Q: The target is an AAA family ATPase, with this sequence: MTDEIDIPTEPRAAVDALAVHLTATADRPVPPVTNRWLGEAEAVARDAASDDLDTQTRQKRVRQVATLLESADETGDVVADRHIEAAIECCQVILGNE

The starting antibody Fv is: VH: QVQLQESGPGLVKPSETLSLTCTVSGFSISDDYWHWVRQAPGKGLEWLGVIDGSGYAEYNTPFTSRLTISVDTSKNQFSLKLSSVTAADTAVYYCARHTPIDRDHWGQGTLVTVSS VL: EIVLTQSPDFQSVTPKEKVTITCRASQSIDNILHWYQQKPDQSPKLLIKHDDELESGIPSRFSGSGSGTDFTLTINSLEAEDAATYYCQQFKKDPLTFGQGTKLEIK

In silico complex, binder last:
């Protein structure tokens, strides 16, 4: 199987992808405790995707997303877990290109 | 304007159940996470737990055997019941809307005294 | 459970002084730390979210810094109305926890 989810290499595109991946977890059968943290992370990622932010503020929001994702355990849902892994990789692309 | 208001008896006898209700106005309770926090006189803040609009609750570890948080979306309210109370449960009880990115909203707090 | 330890527990302060309050977490919480102010007989008031973001309507003399495990709330040029108890609070992991509080009183 080829990779179902491409991670953009350009940081600004990776911010948009981050928000898309976290939104995709919203309709998955995710344990409620984990879903709370994913929902908080999604809200911050949507803020980060706003065109109104400068680069430094956007990166700060992405650090917050990465931290909130550390509070989320694996869900047991293969599709949701792939989206979470992709979201973490997006954070790494955005934050690692300094 | 989101507002939260605690209500319930201010005096509860030891071994009985403390019961409080938080009425939310200006925002739908179904769409967010709702917290209870308490503060014993002269002491710090202690997080009790959180509930969402579906009724899923998480509790602070010392309270898992005595505490129930519930939600009534038709009344836009969430509630706290703490069983088997002692004098140590005397505190000001706050309800709160608390999120990482939105502005916090706290009730004014209500003092509950556990006394014979 | 993530324990937050504040320092000092109490400080008597003079107006116009710079005041520094620290908060240390028992494990990394990165930048998911909030600071609250509580005046007598009032509910807690959010001052700073995410370690260094000043909440709307809070005077610019308040600032926060830090990350990981060590965080600082700074009040530049203290005013009399800043006499209050200050709490740090982490929002990274349940159970959500508060520091024990730092009480500032006017000398």

A: All structures and binding effects discussed here are computed predictions, not measurements.

Q: With each chain numbered sequentially, H: and L: marking the binder's heavy and light chains and target residues unprefixed, does L:I32->N give better predicted affinity than the starting template?

A: No, about equal affinity. In CDR-L1, L:I32 rests against Q64, T67 and L68. Asparagine trades that packing for a hydrogen bond to Q64, while H:Y33 gains contact with E40 and H:P100 with V44. These changes may offset each other. The template stays.

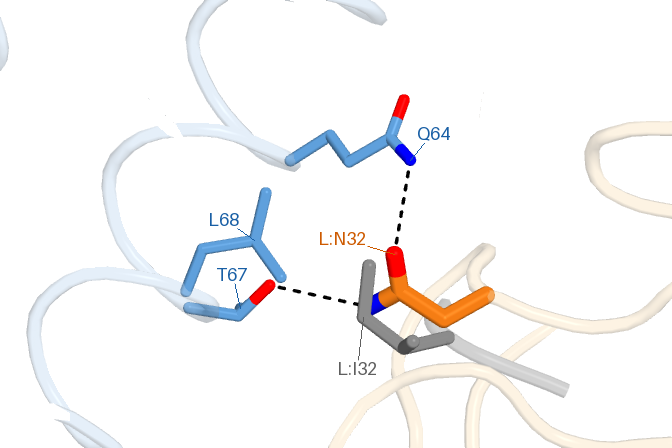
L:I32->N beside Q64, T67 and L68, with the old side chain gray, the new one orange and target residues blue. The close-ups each come from a single predicted structure, whose polar contacts are dashed; the description keeps to bonds found in a majority of the models.

Q: Is it true that H:Y33->N/H:I101->V leaves predicted binding unaffected?

A: Yes, essentially unaffected. In CDR-H1, tyrosine lies against R36, whereas asparagine only grazes R36 and E40. In CDR-H3, valine preserves isoleucine's contact with A43. The aromatic ring seems dispensable in this combination, but neither replacement is kept.

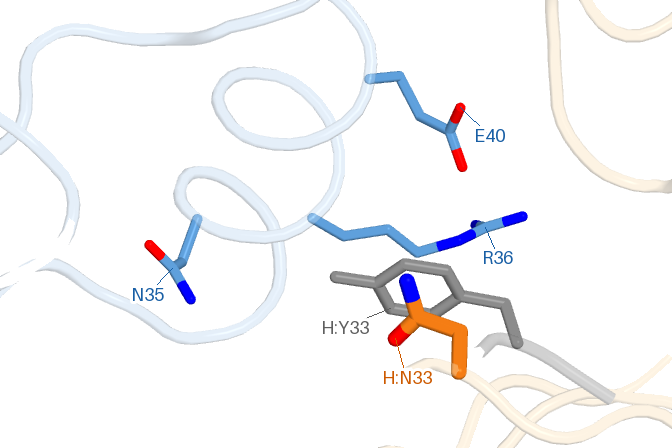
H:Y33->N beside target residues N35, R36 and E40.

Q: Claim: L:I32->S/L:D94->M is a better predicted binder than the template. Agree or disagree?

A: Disagree; it is predicted to bind far worse. The design gives up the isoleucine covering Q64, T67 and L68, and the CDR-L3 aspartate that forms a salt bridge with R36. Either loss could matter, but no reliable pose emerges, so the new contacts are unknown.

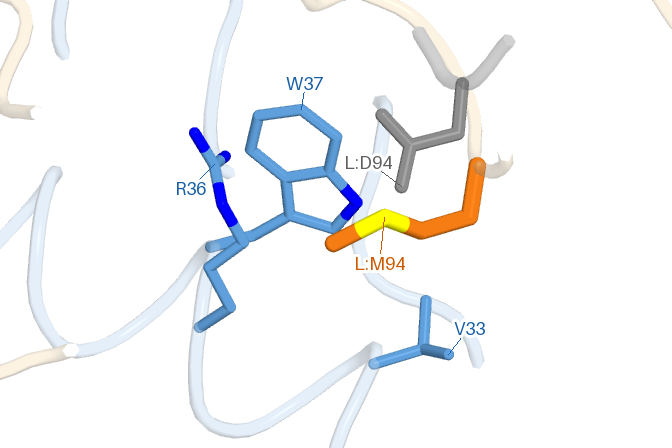
L:D94->M beside target residues V33, R36 and W37.

Q: Up, down or flat: how does L:L96->Y affect modelled binding?

A: Down, sharply. L:L96 in CDR-L3 only brushes R36, and the tyrosine design cannot be placed with confidence. There may be too little room for a large ring, though the contacts alone don't establish that.

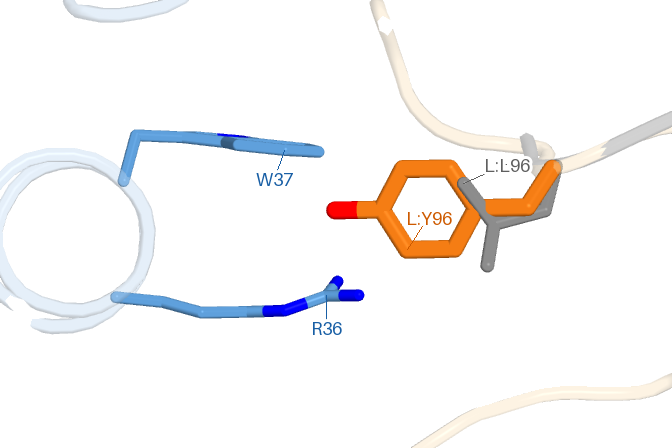
L:L96->Y laid onto the template's pose, near R36 and W37.

Q: Does H:V50->Q lose or gain predicted affinity relative to the template?

A: It loses a great deal. This CDR-H2 valine is just within reach of R36, and with glutamine the pose becomes uncertain. Such faint contact explains little; perhaps a longer, polar side chain fits poorly here.

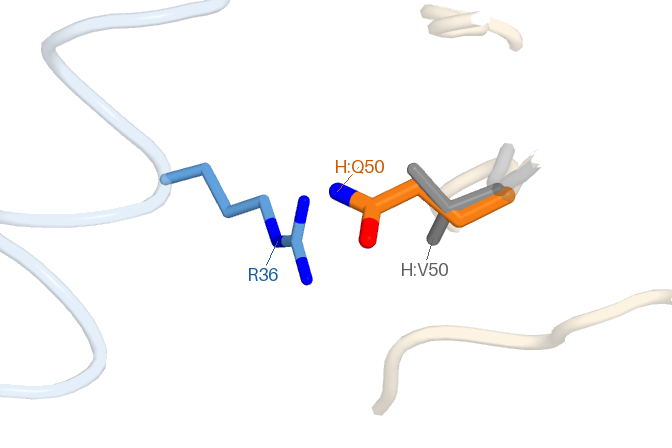
H:V50->Q overlaid on the template's pose, near R36.

Q: Does H:H98->L/L:K92->L give better computed affinity than the template has?

A: Yes, far better, and this design becomes the template. Neither residue at H:98 in CDR-H3 contacts the target steadily. In CDR-L3, leucine keeps lysine's packing against T67, but the backbone hydrogen bond to S71 goes. Elsewhere H:Y33 meets E40, H:P100 meets V44 and L:D94 meets W37, while H:I101 loses its packing with A43 and L:D30 with T67. The loops may settle more favorably, but neither replacement can be credited alone.

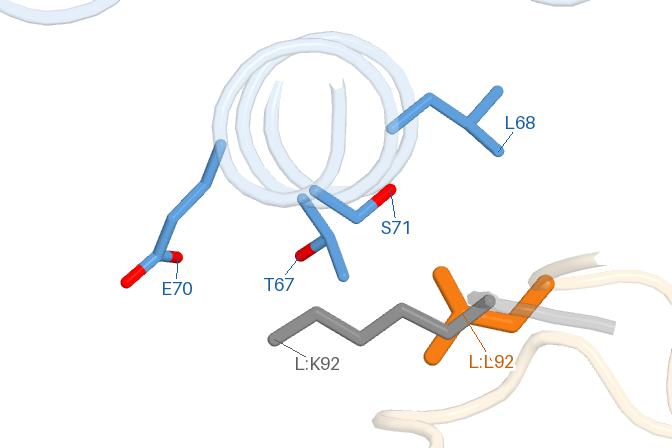
L:K92->L beside target residues T67, L68, E70 and S71.

Q: Is it true that H:H35->W/H:Y56->A leaves predicted binding unaffected?

A: No, it is expected to drop steeply. H:H35 in CDR-H1 only skims R36, while H:Y56 in CDR-H2 covers P32 and V33. The new design has no dependable pose. Tryptophan may crowd the interface, or alanine may leave that nonpolar patch bare; the two effects cannot be separated.

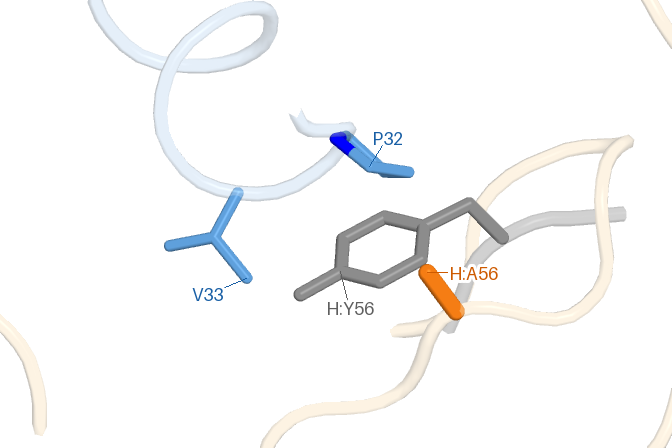
H:Y56->A beside target residues P32 and V33.

Q: Claim: L:E53->Q improves on the template's modelled binding. Agree or disagree?

A: Disagree; it is predicted to bind worse. This CDR-L2 glutamate forms salt bridges with K60 and R61; neutral glutamine only hydrogen-bonds to R61. L:D30 regains packing with T67, but L:H50 loses its backbone hydrogen bond to K60, and L:D94 its contact with W37. Since the size hardly changes, the missing charge is the likely cause.

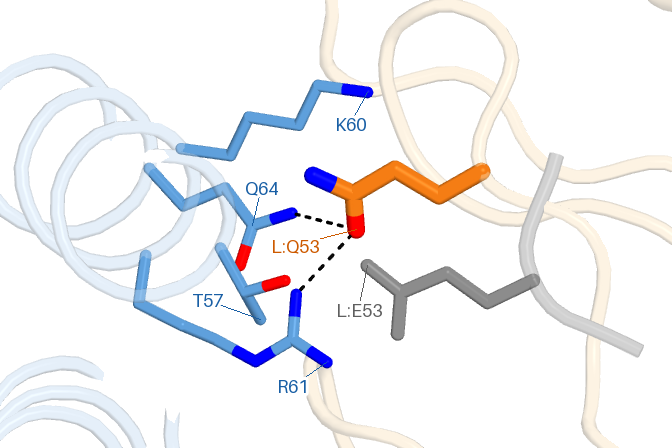
L:E53->Q beside target residues T57, K60, R61 and Q64.

Q: Up, down or flat: what does L:E53->Y do to computed binding?

A: Down. Tyrosine forfeits both salt bridges and scarcely reaches R61. L:D51 picks up a salt bridge with K60, L:N31 a backbone hydrogen bond to Q64 and L:D30 packing with T67, but these apparently fall short. Both neutral replacements suggest that this position needs its negative charge.

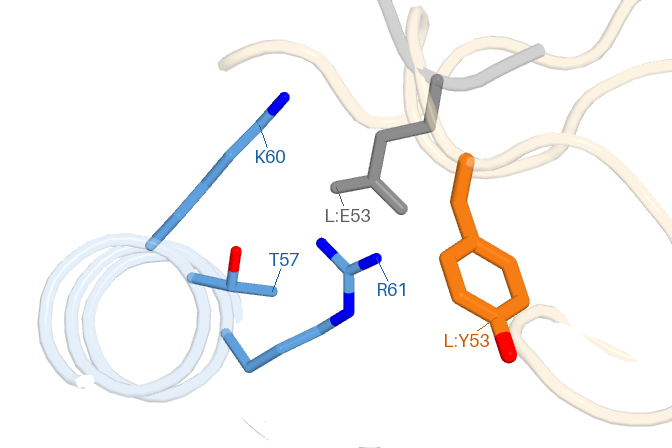
L:E53->Y beside target residues T57, K60 and R61.

Q: Does L:N31->T/L:H50->E lose or gain predicted affinity?

A: It gains, and both replacements join the template. In CDR-L1, asparagine leans on K60, which threonine only grazes. In CDR-L2, glutamate loses histidine's packing against R61 but keeps the backbone hydrogen bond to K60 and the hydrogen bond and packing with Q64. L:E53 now presses against K60 and L:L92 against S71, though L:K49 comes near the like-charged R61. Another acid plausibly suits this basic patch, but neither replacement is tested alone.

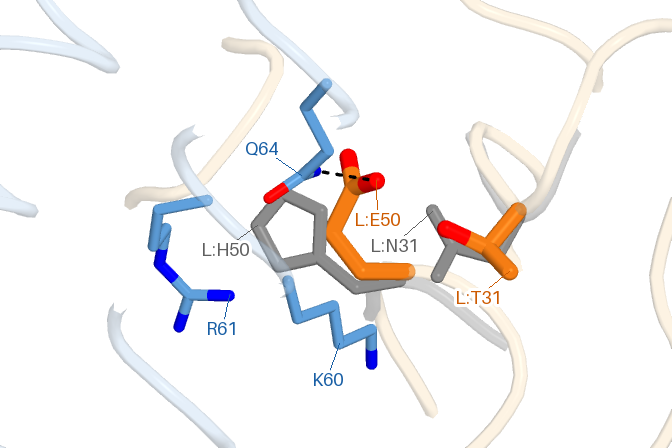
L:N31->T/L:H50->E beside target residues K60, R61 and Q64.

Q: Does H:Y33->M/L:F91->V give better modelled affinity than the template has?

A: No, poorer affinity. H:Y33 hydrogen-bonds to the backbone of R36 and lies against R36 and E40; methionine retains only the R36 packing. In CDR-L3, L:F91 sits against W37 and E40, whereas valine hardly reaches W37 and L68. L:T31 gains a hydrogen bond to Q64, but L:D30 loses one to T67 and H:P100 leaves V44. As an earlier design tolerates losing H:Y33, the missing phenylalanine is a reasonable suspect, though unproven.

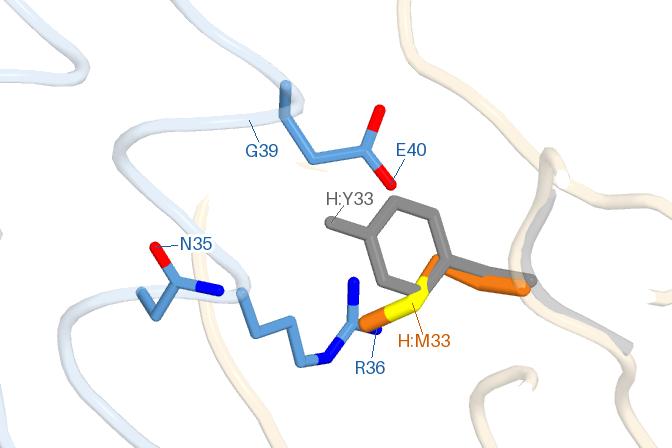
H:Y33->M beside target residues N35, R36, G39 and E40.

Q: Is it true that H:P100->L leaves computed binding unaffected?

A: No, it is expected to rise, and this design becomes the template. The CDR-H3 proline touches E40 and V44. Leucine spans V44 and L68 and makes a backbone hydrogen bond to E40, perhaps using the amide hydrogen that proline lacks. H:E58 also meets V33, H:I101 meets A43 and L:D30 meets R63, while L:K49 no longer sits close to R61. These changes seem to outweigh H:Y33 losing its packing with E40 and L:D30 its hydrogen bond to T67.

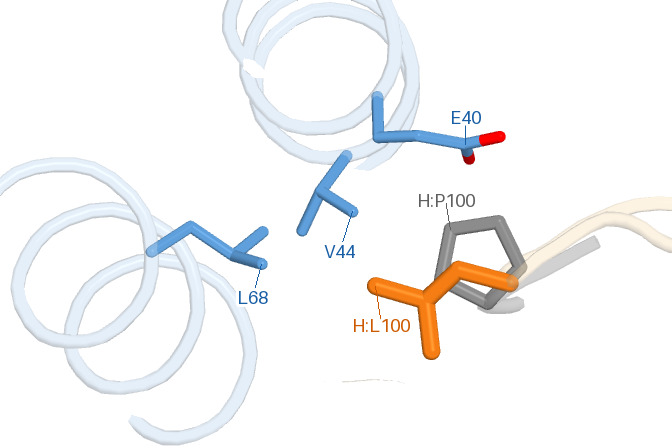
H:P100->L beside target residues E40, V44 and L68.

Q: Claim: H:V50->H/L:E50->D is a better predicted binder than the template. Agree or disagree?

A: Disagree; it is modelled as far worse. H:V50 now rests against R36, which histidine merely brushes. Aspartate keeps glutamate's hydrogen bonds with K60 and Q64 and adds packing with Q64, but loses the R61 salt bridge, presumably for lack of reach. H:I101 also parts from V44, and L:L96 from W37. Either replacement could be responsible, although the glutamine design also argues against larger, polar residues at H:50.

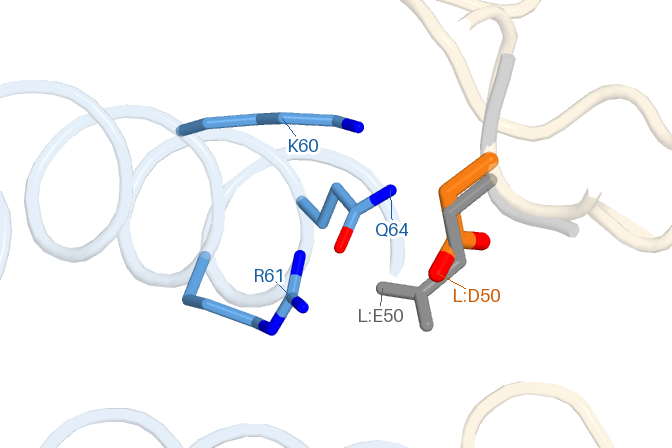
L:E50->D beside target residues K60, R61 and Q64.

Q: Up, down or flat: how does H:L100->N affect predicted binding?

A: Down. Asparagine keeps the backbone hydrogen bond to E40 and adds a side-chain one, but abandons V44 and L68. L:E50 gains packing with Q64 and L:E53 with K60, while H:I101 loses V44, L:D30 loses R63 and L:T31 loses its hydrogen bond to Q64. Leucine's advantage therefore seems to depend on nonpolar packing.

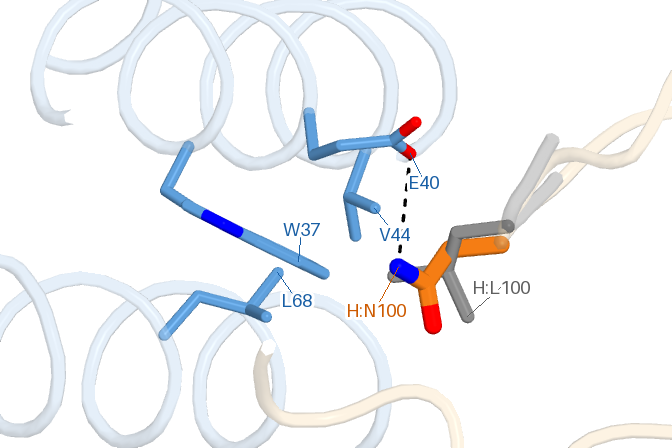
H:L100->N beside target residues W37, E40, V44 and L68.

Q: Does H:I101->N lose or gain computed affinity?

A: Neither, so the template stays. Isoleucine lies against A43, V44, D47 and R61. Asparagine still touches A43 and hydrogen-bonds to its backbone and to D47, while H:Y56 gains contact with V33. In these partly polar surroundings, hydrogen bonds appear able to stand in for packing.

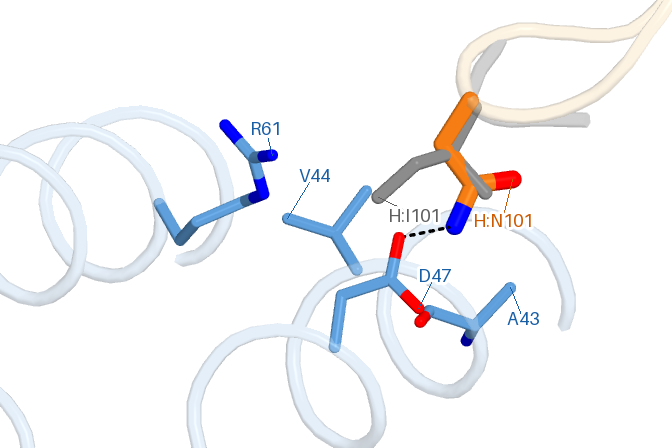
H:I101->N beside target residues A43, V44, D47 and R61.

Q: Which design ranks best overall?

A: The one carrying H:H98->L/H:P100->L/L:N31->T/L:H50->E/L:K92->L. It is predicted to bind far better than the start, with a confidently modelled interface. Its sequence is: VH: QVQLQESGPGLVKPSETLSLTCTVSGFSISDDYWHWVRQAPGKGLEWLGVIDGSGYAEYNTPFTSRLTISVDTSKNQFSLKLSSVTAADTAVYYCARLTLIDRDHWGQGTLVTVSS VL: EIVLTQSPDFQSVTPKEKVTITCRASQSIDTILHWYQQKPDQSPKLLIKEDDELESGIPSRFSGSGSGTDFTLTINSLEAEDAATYYCQQFLKDPLTFGQGTKLEIK

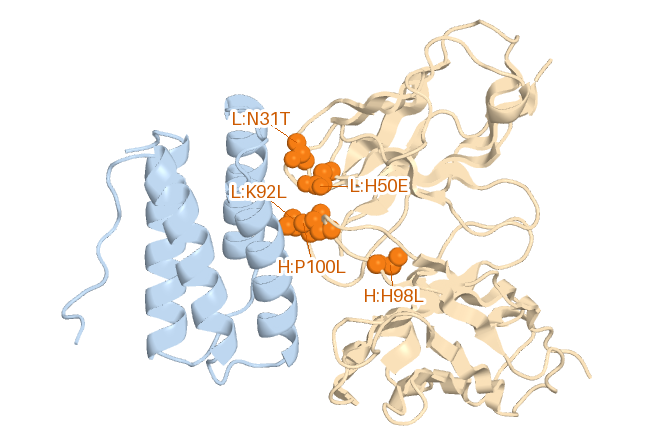
The whole final complex, with the target pale blue, the binder pale orange and side chains that differ from the start as orange spheres.

Q: What does this target want from a binder?

A: The predictions favor acidic side chains facing K60 and R61, supplied by L:E50, L:D52 and L:E53, with the clearest evidence for L:E53. They also favor leucine at H:100, spanning V44 and L68. In the best model, L:I32 and L:L92 cover T67 and L68, L:F91 and L:L96 lie against W37, L:D94 pairs with R36, and H:Y56 rests on P32. The leucines at H:98 and L:92 are supported only as a pair, as are L:T31 and L:E50. H:101 is more permissive, accepting isoleucine or asparagine.

The predictions disfavor removing the charge at L:53, putting asparagine at H:100, and introducing larger, more polar side chains at H:50 or L:96 near R36. Shrinking L:F91, H:Y56 or L:E50, enlarging H:H35, placing serine at L:32 and neutralizing L:D94 also look risky, though each is seen only alongside another replacement.